Biochemist: The target is a DUF6436 domain-containing protein from Pseudoalteromonas.

Target sequence: MWLVVTVSGLVYYQYNQLRVFDSVGVLEQTGWFANFKQHIGFITTNKNALIIVTDPDCGCTKQAQPHLKQLAAFSKAHNFALINIEQTASLQKLLPSTPAAVVINDKGDFVYAGPLSQGLGCAQGSGFVETVINNLVAGFNSQLLLNKTSGCYCTA

Starting minibinder sequence: NEVVRMKNAMKRIYRALKRALNRVKGIGRKALRRIERSGLSEKEKRRAKEEVYRVTSPIEETIQRTMLEVATILGTLMRLERRLRELEAQ

Co-folded model of the target and the binder:
Amino acid sequence: MWLVVTVSGLVYYQYNQLRVFDSVGVLEQTGWFANFKQHIGFITTNKNALIIVTDPDCGCTKQAQPHLKQLAAFSKAHNFALINIEQTASLQKLLPSTPAAVVINDKGDFVYAGPLSQGLGCAQGSGFVETVINNLVAGFNSQLLLNKTSGCYCTA
Amino acid sequence: NEVVRMKNAMKRIYRALKRALNRVKGIGRKALRRIERSGLSEKEKRRAKEEVYRVTSPIEETIQRTMLEVATILGTLMRLERRLRELEAQ
Repeated sequence: MWLVVTVSGLVYYQYNQLRVFDSVGVLEQTGWFANFKQHIGFITTNKNALIIVTDPDCGCTKQAQPHLKQLAAFSKAHNFALINIEQTASLQKLLPSTPAAVVINDKGDFVYAGPLSQGLGCAQGSGFVETVINNLVAGFNSQLLLNKTSGCYCTA
Repeated sequence: NEVVRMKNAMKRIYRALKRALNRVKGIGRKALRRIERSGLSEKEKRRAKEEVYRVTSPIEETIQRTMLEVATILGTLMRLERRLRELEAQ
């Protein structure tokens, strides 16, 4: 009885920590991608780009560190430009949740925007970003906005 | 051959799912605009908008997850297609 109550309480508490990445649809706004590129000063360089946005004060960033390392190595192996950005008050108006990834192809076109993973335990392995990058390298632009998943995200 | 046919079918399914997702998002935006233009108080507007998100978000998430699964299958098929072309060129 005591263990069941304690375990149930811990599970309930952890479920209450999950957040929807972009519940109000900030990333869906017309012109979002152009505004995002302008805000970060993005310049097309004939290389595919992976932009990672994190908040170092967010506990979810620490949990994502193994996946972030895997993504950095993965992007390098595919000759991507890796751009790491710290979340700011001005950027959070465009990207309200972190950790987040944006993938831009070598022509400056939208490929992906969203989180690295979903749920409580998907910090490693094949994730959303790896799937999109593999498809892009193989010649298929997924054009995927993945903004309604739930997981460990810090929302400002 | 069969790998190419499956790859092309999965691309069509992916595009259809993307259109369905955009349709759901469009319906949600229309509902939000009607709420904003209503004579409701600001408190009532906010509560009504929350209901729209509550209804639409699980549908969008389900479509998004399915799109990711289809994208994963596409990646596997594209790798298999390249492998087969390499073997045929020997």

Structural biologist: All the structures and binding outcomes here are computed predictions, not experimental measurements.

Biochemist: With the starting binder as our reference, what does K11L do?

Structural biologist: It is predicted to be neutral. Position 11, in the binder's first helix, rests against target F140 as either lysine or leucine. Both offer the ring a hydrocarbon surface, which may make them interchangeable. We keep K11.

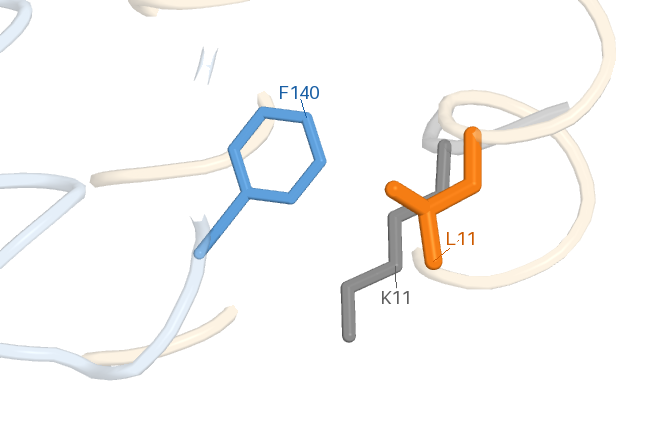
K11L beside target F140, with the old side chain gray, the new one orange and the target blue. Throughout, dashed lines are the polar contacts of just the one model drawn; the discussion ignores those that don't recur across predictions.

Biochemist: What about K18R with K25I, in the same helix?

Structural biologist: Predicted binding is greatly improved, and this variant becomes the reference. R18 still hydrogen-bonds to target Q143, but its backbone partner switches from Q143 to S142. I25 stays against target E28, giving up lysine's salt bridge to it and a hydrogen bond to target N147. Binder S57 also gains a bond to target K148. Arginine's broad, donor-rich tip may suit the loop, but neither change can be credited alone.

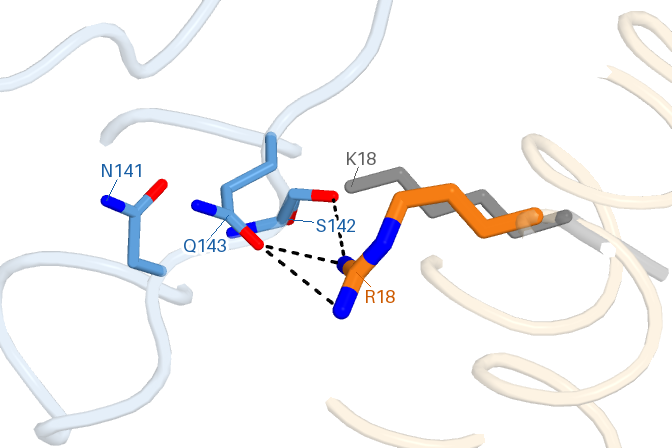
K18R near target N141, S142 and Q143.

Biochemist: How do I25N, E60R and Q64W fare together?

Structural biologist: They are predicted to be strongly deleterious. Q64, in the binder's second helix, hydrogen-bonds to the target backbone at L145, N147 and K148. Tryptophan makes none of those bonds, lying instead against target Q118, F128 and L146. R60 brings a positive charge beside target K148, and N25 only grazes the target. Losing the glutamine's bonds is one plausible cause.

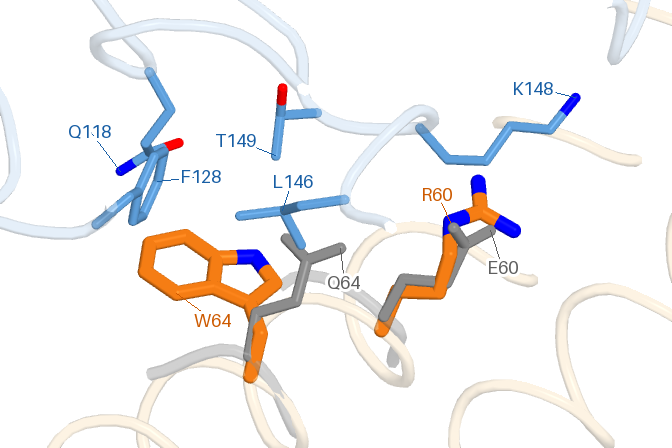
Q64W and E60R near target Q118, F128, L146 and K148, with the old binder overlaid on the new pose.

Biochemist: And G75A alone?

Structural biologist: That change is predicted to be beneficial, and it joins the reference. Glycine hardly reaches target N135, whereas alanine's methyl group settles against it. Alanine also favors helix formation, which may steady the second helix. Further along it, binder E60 gains a salt bridge to target K148.

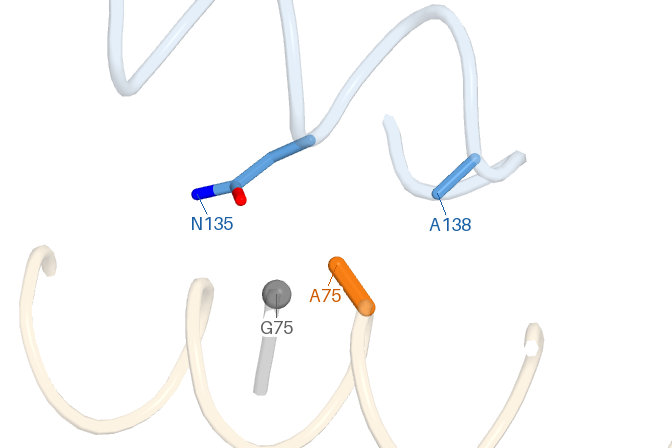
G75A beside target N135 and A138.

Biochemist: What happens with E61L and M78F?

Structural biologist: Predicted binding is essentially unchanged, so neither is kept. L61 touches target K148 and T149 just as glutamate does. F78 retains methionine's contact with target F140 and trades G139 for N135 and A138. The binder also loses the E60 salt bridge and a Q64 bond to the target backbone, so gains and losses may cancel.

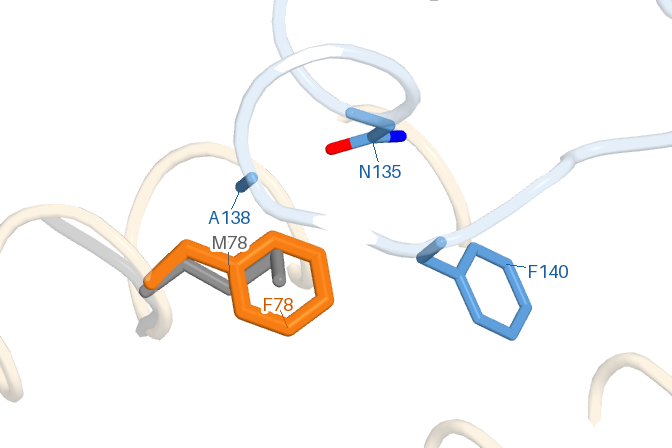
M78F near target N135, A138 and F140, with the old binder overlaid on the new pose.

Biochemist: What does the charge reversal R85E do?

Structural biologist: It is predicted to be neutral. Position 85 lies near the end of the second helix, where neither side chain makes lasting contact with the target. R85 stays.

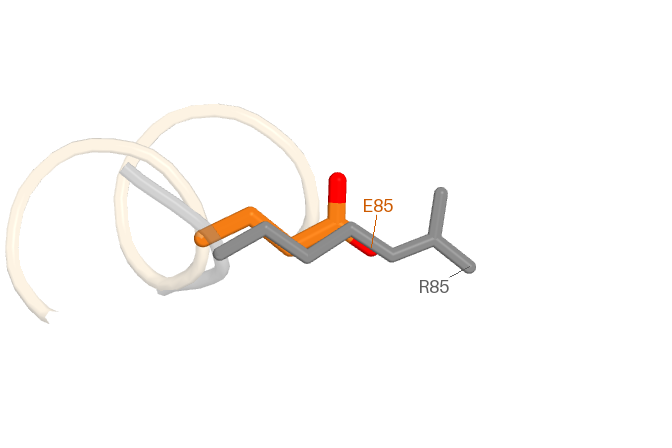
R85E, with no target residue close enough to draw.

Biochemist: Suppose we combine E60R and A75L.

Structural biologist: Predicted binding is sharply reduced. Binder E60 pairs with target K148 while sitting near the like charge of target E28. Arginine reverses that arrangement, pairing with E28 beside the positive K148. L75 touches target N134 as well as N135, and binder R18 loses its bonds to the target backbone. Pairing with K148 may be worth more, though leucine's bulk could also contribute.

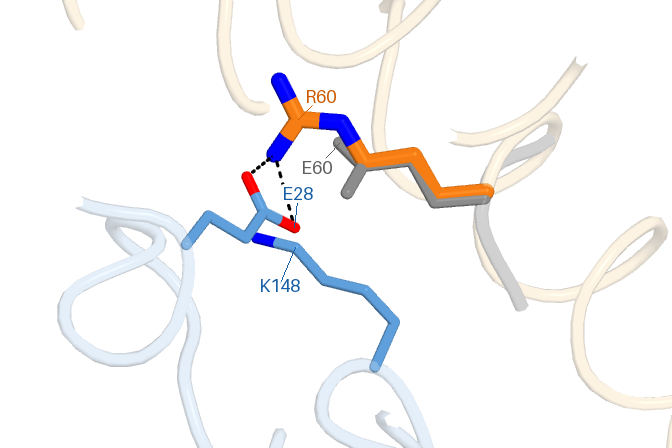
E60R with target E28 and K148.

Biochemist: How about I25G with R65K?

Structural biologist: The pair is predicted to be neutral and is not carried forward. K65 preserves arginine's hydrogen bond to target Q118, while G25 gives up the contact with target E28. That suggests isoleucine's packing adds little, and that the earlier gain owes more to R18 or to removing K25.

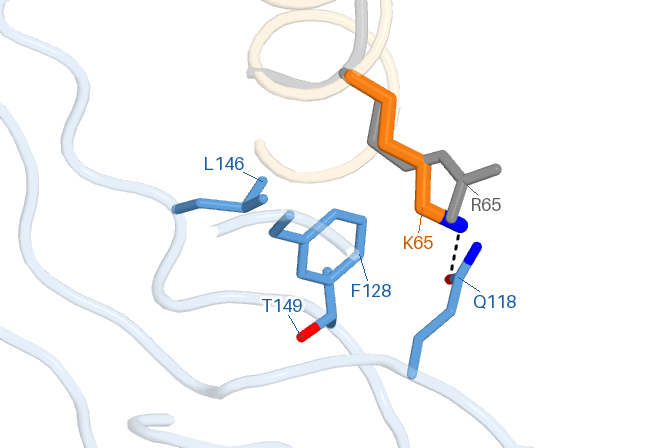
R65K near target Q118, F128, L146 and T149.

Biochemist: And S57N, Q64S and A75V in one variant?

Structural biologist: Predicted binding is about unchanged, so the reference stands. Serine appears too short to make Q64's bonds to the target loop. However, N57 keeps the bond to target K148 and adds one to the backbone of target S23, while V75 reaches target F140 as well as N135. These additions may offset the loss.

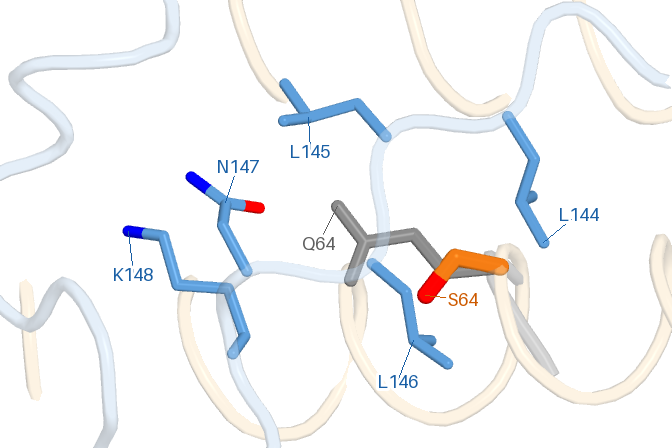
Q64S beside the target loop from L144 to K148.

Biochemist: What if Q64S comes with R82E instead?

Structural biologist: That combination is predicted to be highly deleterious. S64 again loses the loop bonds, E82 drops arginine's bond to the backbone of target A138, and the binder's E60 salt bridge disappears. The previous variant also loses the A138 bond, so I suspect an uncompensated loss of Q64, although the new negative charge may matter too.

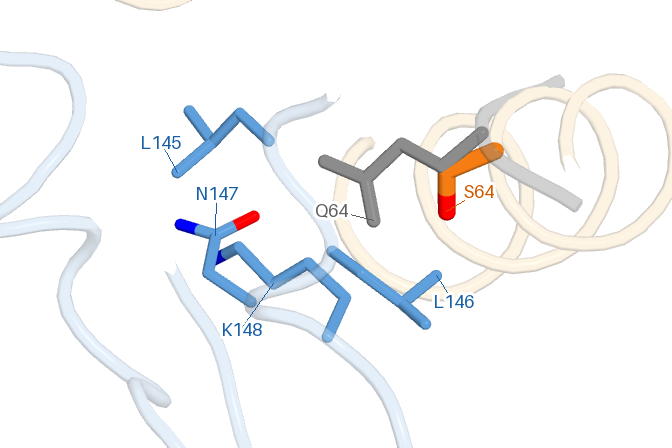
Q64S with target L145, L146, N147 and K148.

Biochemist: What comes of E60N and Q64R?

Structural biologist: Predicted binding is greatly reduced. R64 forms a salt bridge with target E28, but of glutamine's backbone partners it keeps only L145. N60 has no steady contact, and the binder shifts, losing its packing against target V24. A new salt bridge apparently cannot replace the original fit around target K148.

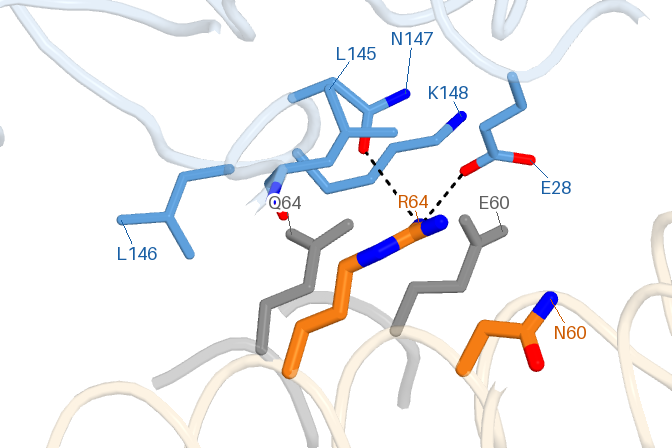
Q64R and E60N near target E28 and L145 through K148.

Biochemist: Take E60K, Q64E and R79Y together.

Structural biologist: This variant is predicted to be strongly deleterious. K60 pairs with target E28 but sits near the like charge of K148. E64 retains bonds to the target backbone at N147 and K148 and loses the one at L145, probably because glutamate lacks glutamine's hydrogen-bond donor. Y79 loses arginine's contact with target A138. Any of these could contribute.

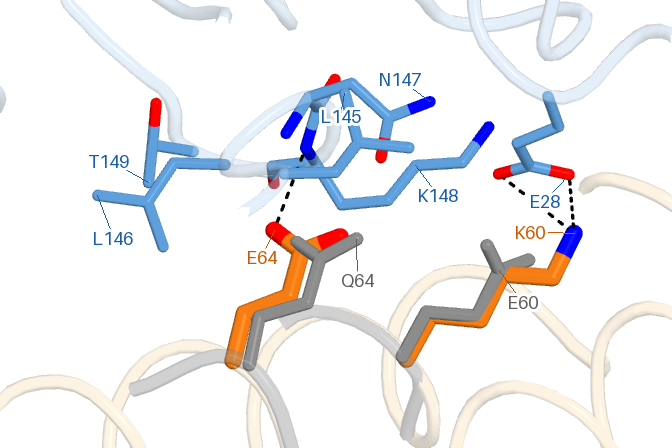
Q64E and E60K near target E28 and L145 through T149.

Biochemist: And Q64E with A75G?

Structural biologist: Predicted binding is reduced. E64 again misses the backbone of target L145, and here its charge lies close to target E28. G75 removes the methyl group that meets target N135. Since that undoes a change predicted to be beneficial, glutamate cannot take all the blame.

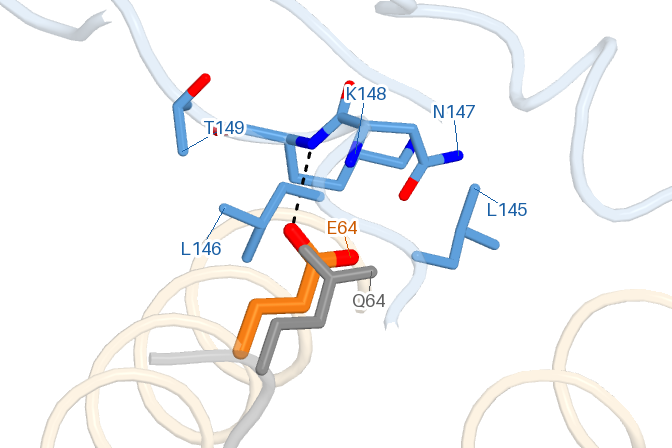
Q64E beside target L145 through T149.

Biochemist: Back in the first helix, what does Y14M do?

Structural biologist: It is predicted to be neutral, and Y14 stays. Methionine keeps the contact with target F140 but loses tyrosine's packing and backbone hydrogen bond at target S142. Binder A71 picks up a contact with S142, and tyrosine's bond appears dispensable.

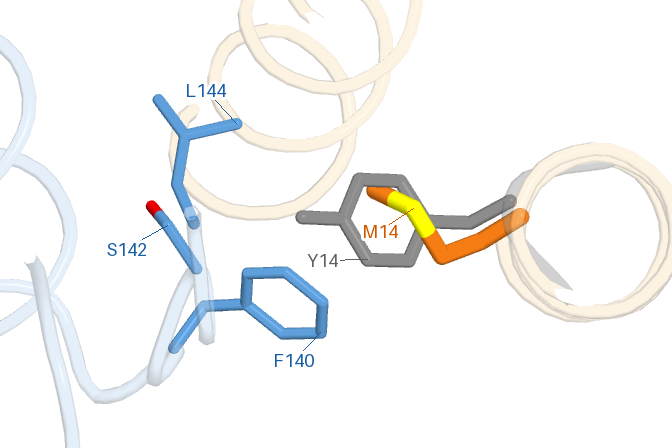
Y14M near target F140, S142 and L144.

Biochemist: How do S57N, R65L and L74I compare with the reference?

Structural biologist: Predicted binding is improved, making this the new reference. N57 adds a bond to the backbone of target S23 and lies against K148, still hydrogen-bonded to it. L65 exchanges a bond to target Q118 for contact with the hydrophobic F128 and L146, a natural match for leucine. I74 meets target F140 much as L74 does. The new contacts point to positions 57 and 65, but no variant isolates either.

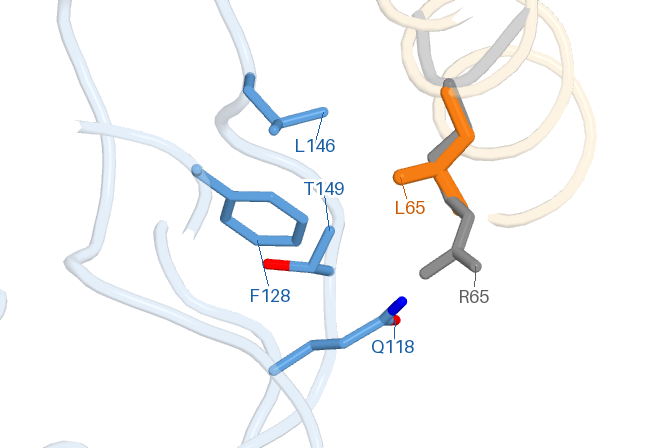
R65L among target Q118, F128, L146 and T149.

Biochemist: What about R79E on that background?

Structural biologist: It leaves predicted binding about unchanged, so we keep R79. Glutamate still leans on target A138 but loses arginine's bond to the backbone of target N134, which seems to contribute little.

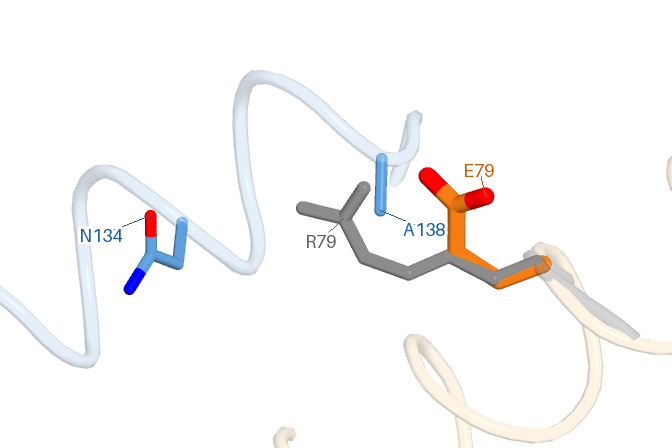
R79E beside target N134 and A138.

Biochemist: What is the effect of R18Y with L68K?

Structural biologist: They are predicted to be deleterious. Y18 only brushes target Q143, losing arginine's bonds to the S142 and Q143 backbone. K68 keeps leucine's contacts with target F128 and L144 but loses T131, and it puts a charge against hydrophobic groups. Either change could be costly.

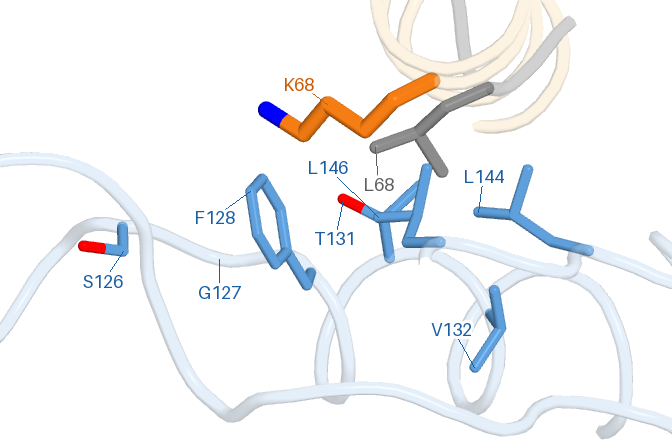
L68K among target F128, T131, V132, L144 and L146.

Biochemist: And E60R, L68Y and R82I?

Structural biologist: Predicted binding is reduced. R60 again trades the salt bridge with target K148 for one with E28, and I82 loses the bond to the backbone of target A138. Y68 keeps leucine's contacts, adding target L146 and a hydrogen bond to T131. The losses may outweigh those gains, but tyrosine's own effect is unresolved.

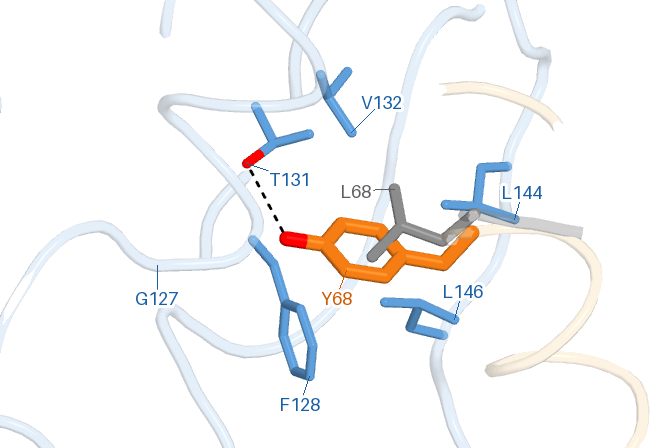
L68Y among target F128, T131, V132, L144 and L146.

Biochemist: Which design comes out best overall?

Structural biologist: The one carrying K18R, K25I, S57N, R65L, L74I and G75A. Its predicted binding is greatly improved over the start, and its interface is modelled with confidence.

Its sequence is: NEVVRMKNAMKRIYRALRRALNRVIGIGRKALRRIERSGLSEKEKRRAKEEVYRVTNPIEETIQLTMLEVATIIATLMRLERRLRELEAQ

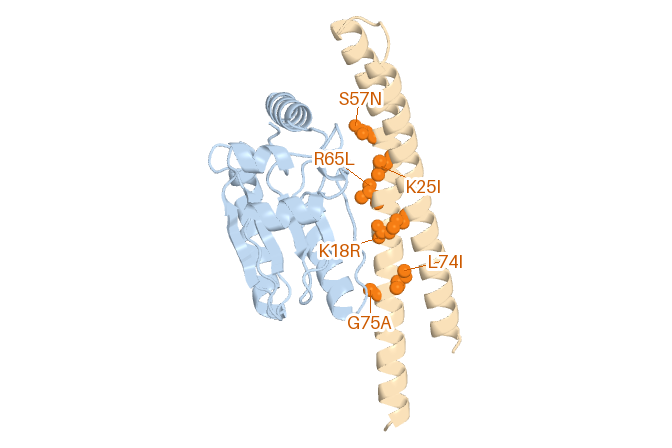
The final complex, with the target pale blue, the binder pale orange and side chains that differ from the start as orange spheres.

Biochemist: So what does this target want from a binder?

Structural biologist: The predictions favor polar side chains that reach the backbone of its loops: binder Q64 for target L145, N147 and K148, R18 for target S142 and Q143, and N57 for target S23. They also favor keeping binder E60 beside target K148. Around these, they favor nonpolar packing, with leucines at binder positions 65 and 68 against the target's F128, L144 and L146 patch, and alanine at 75 against target N135. Binder positions 11, 14, 74 and 78 cover target F140 and seem to accept some variety, while charge reversal at 79 or 85 makes little difference.

The predictions argue against a positive charge at binder position 60 or 68, tyrosine at 18, glycine at 75, and replacing Q64 without compensating contacts. Of these preferences, only alanine over glycine rests on an isolated change; the others are inferred from combinations.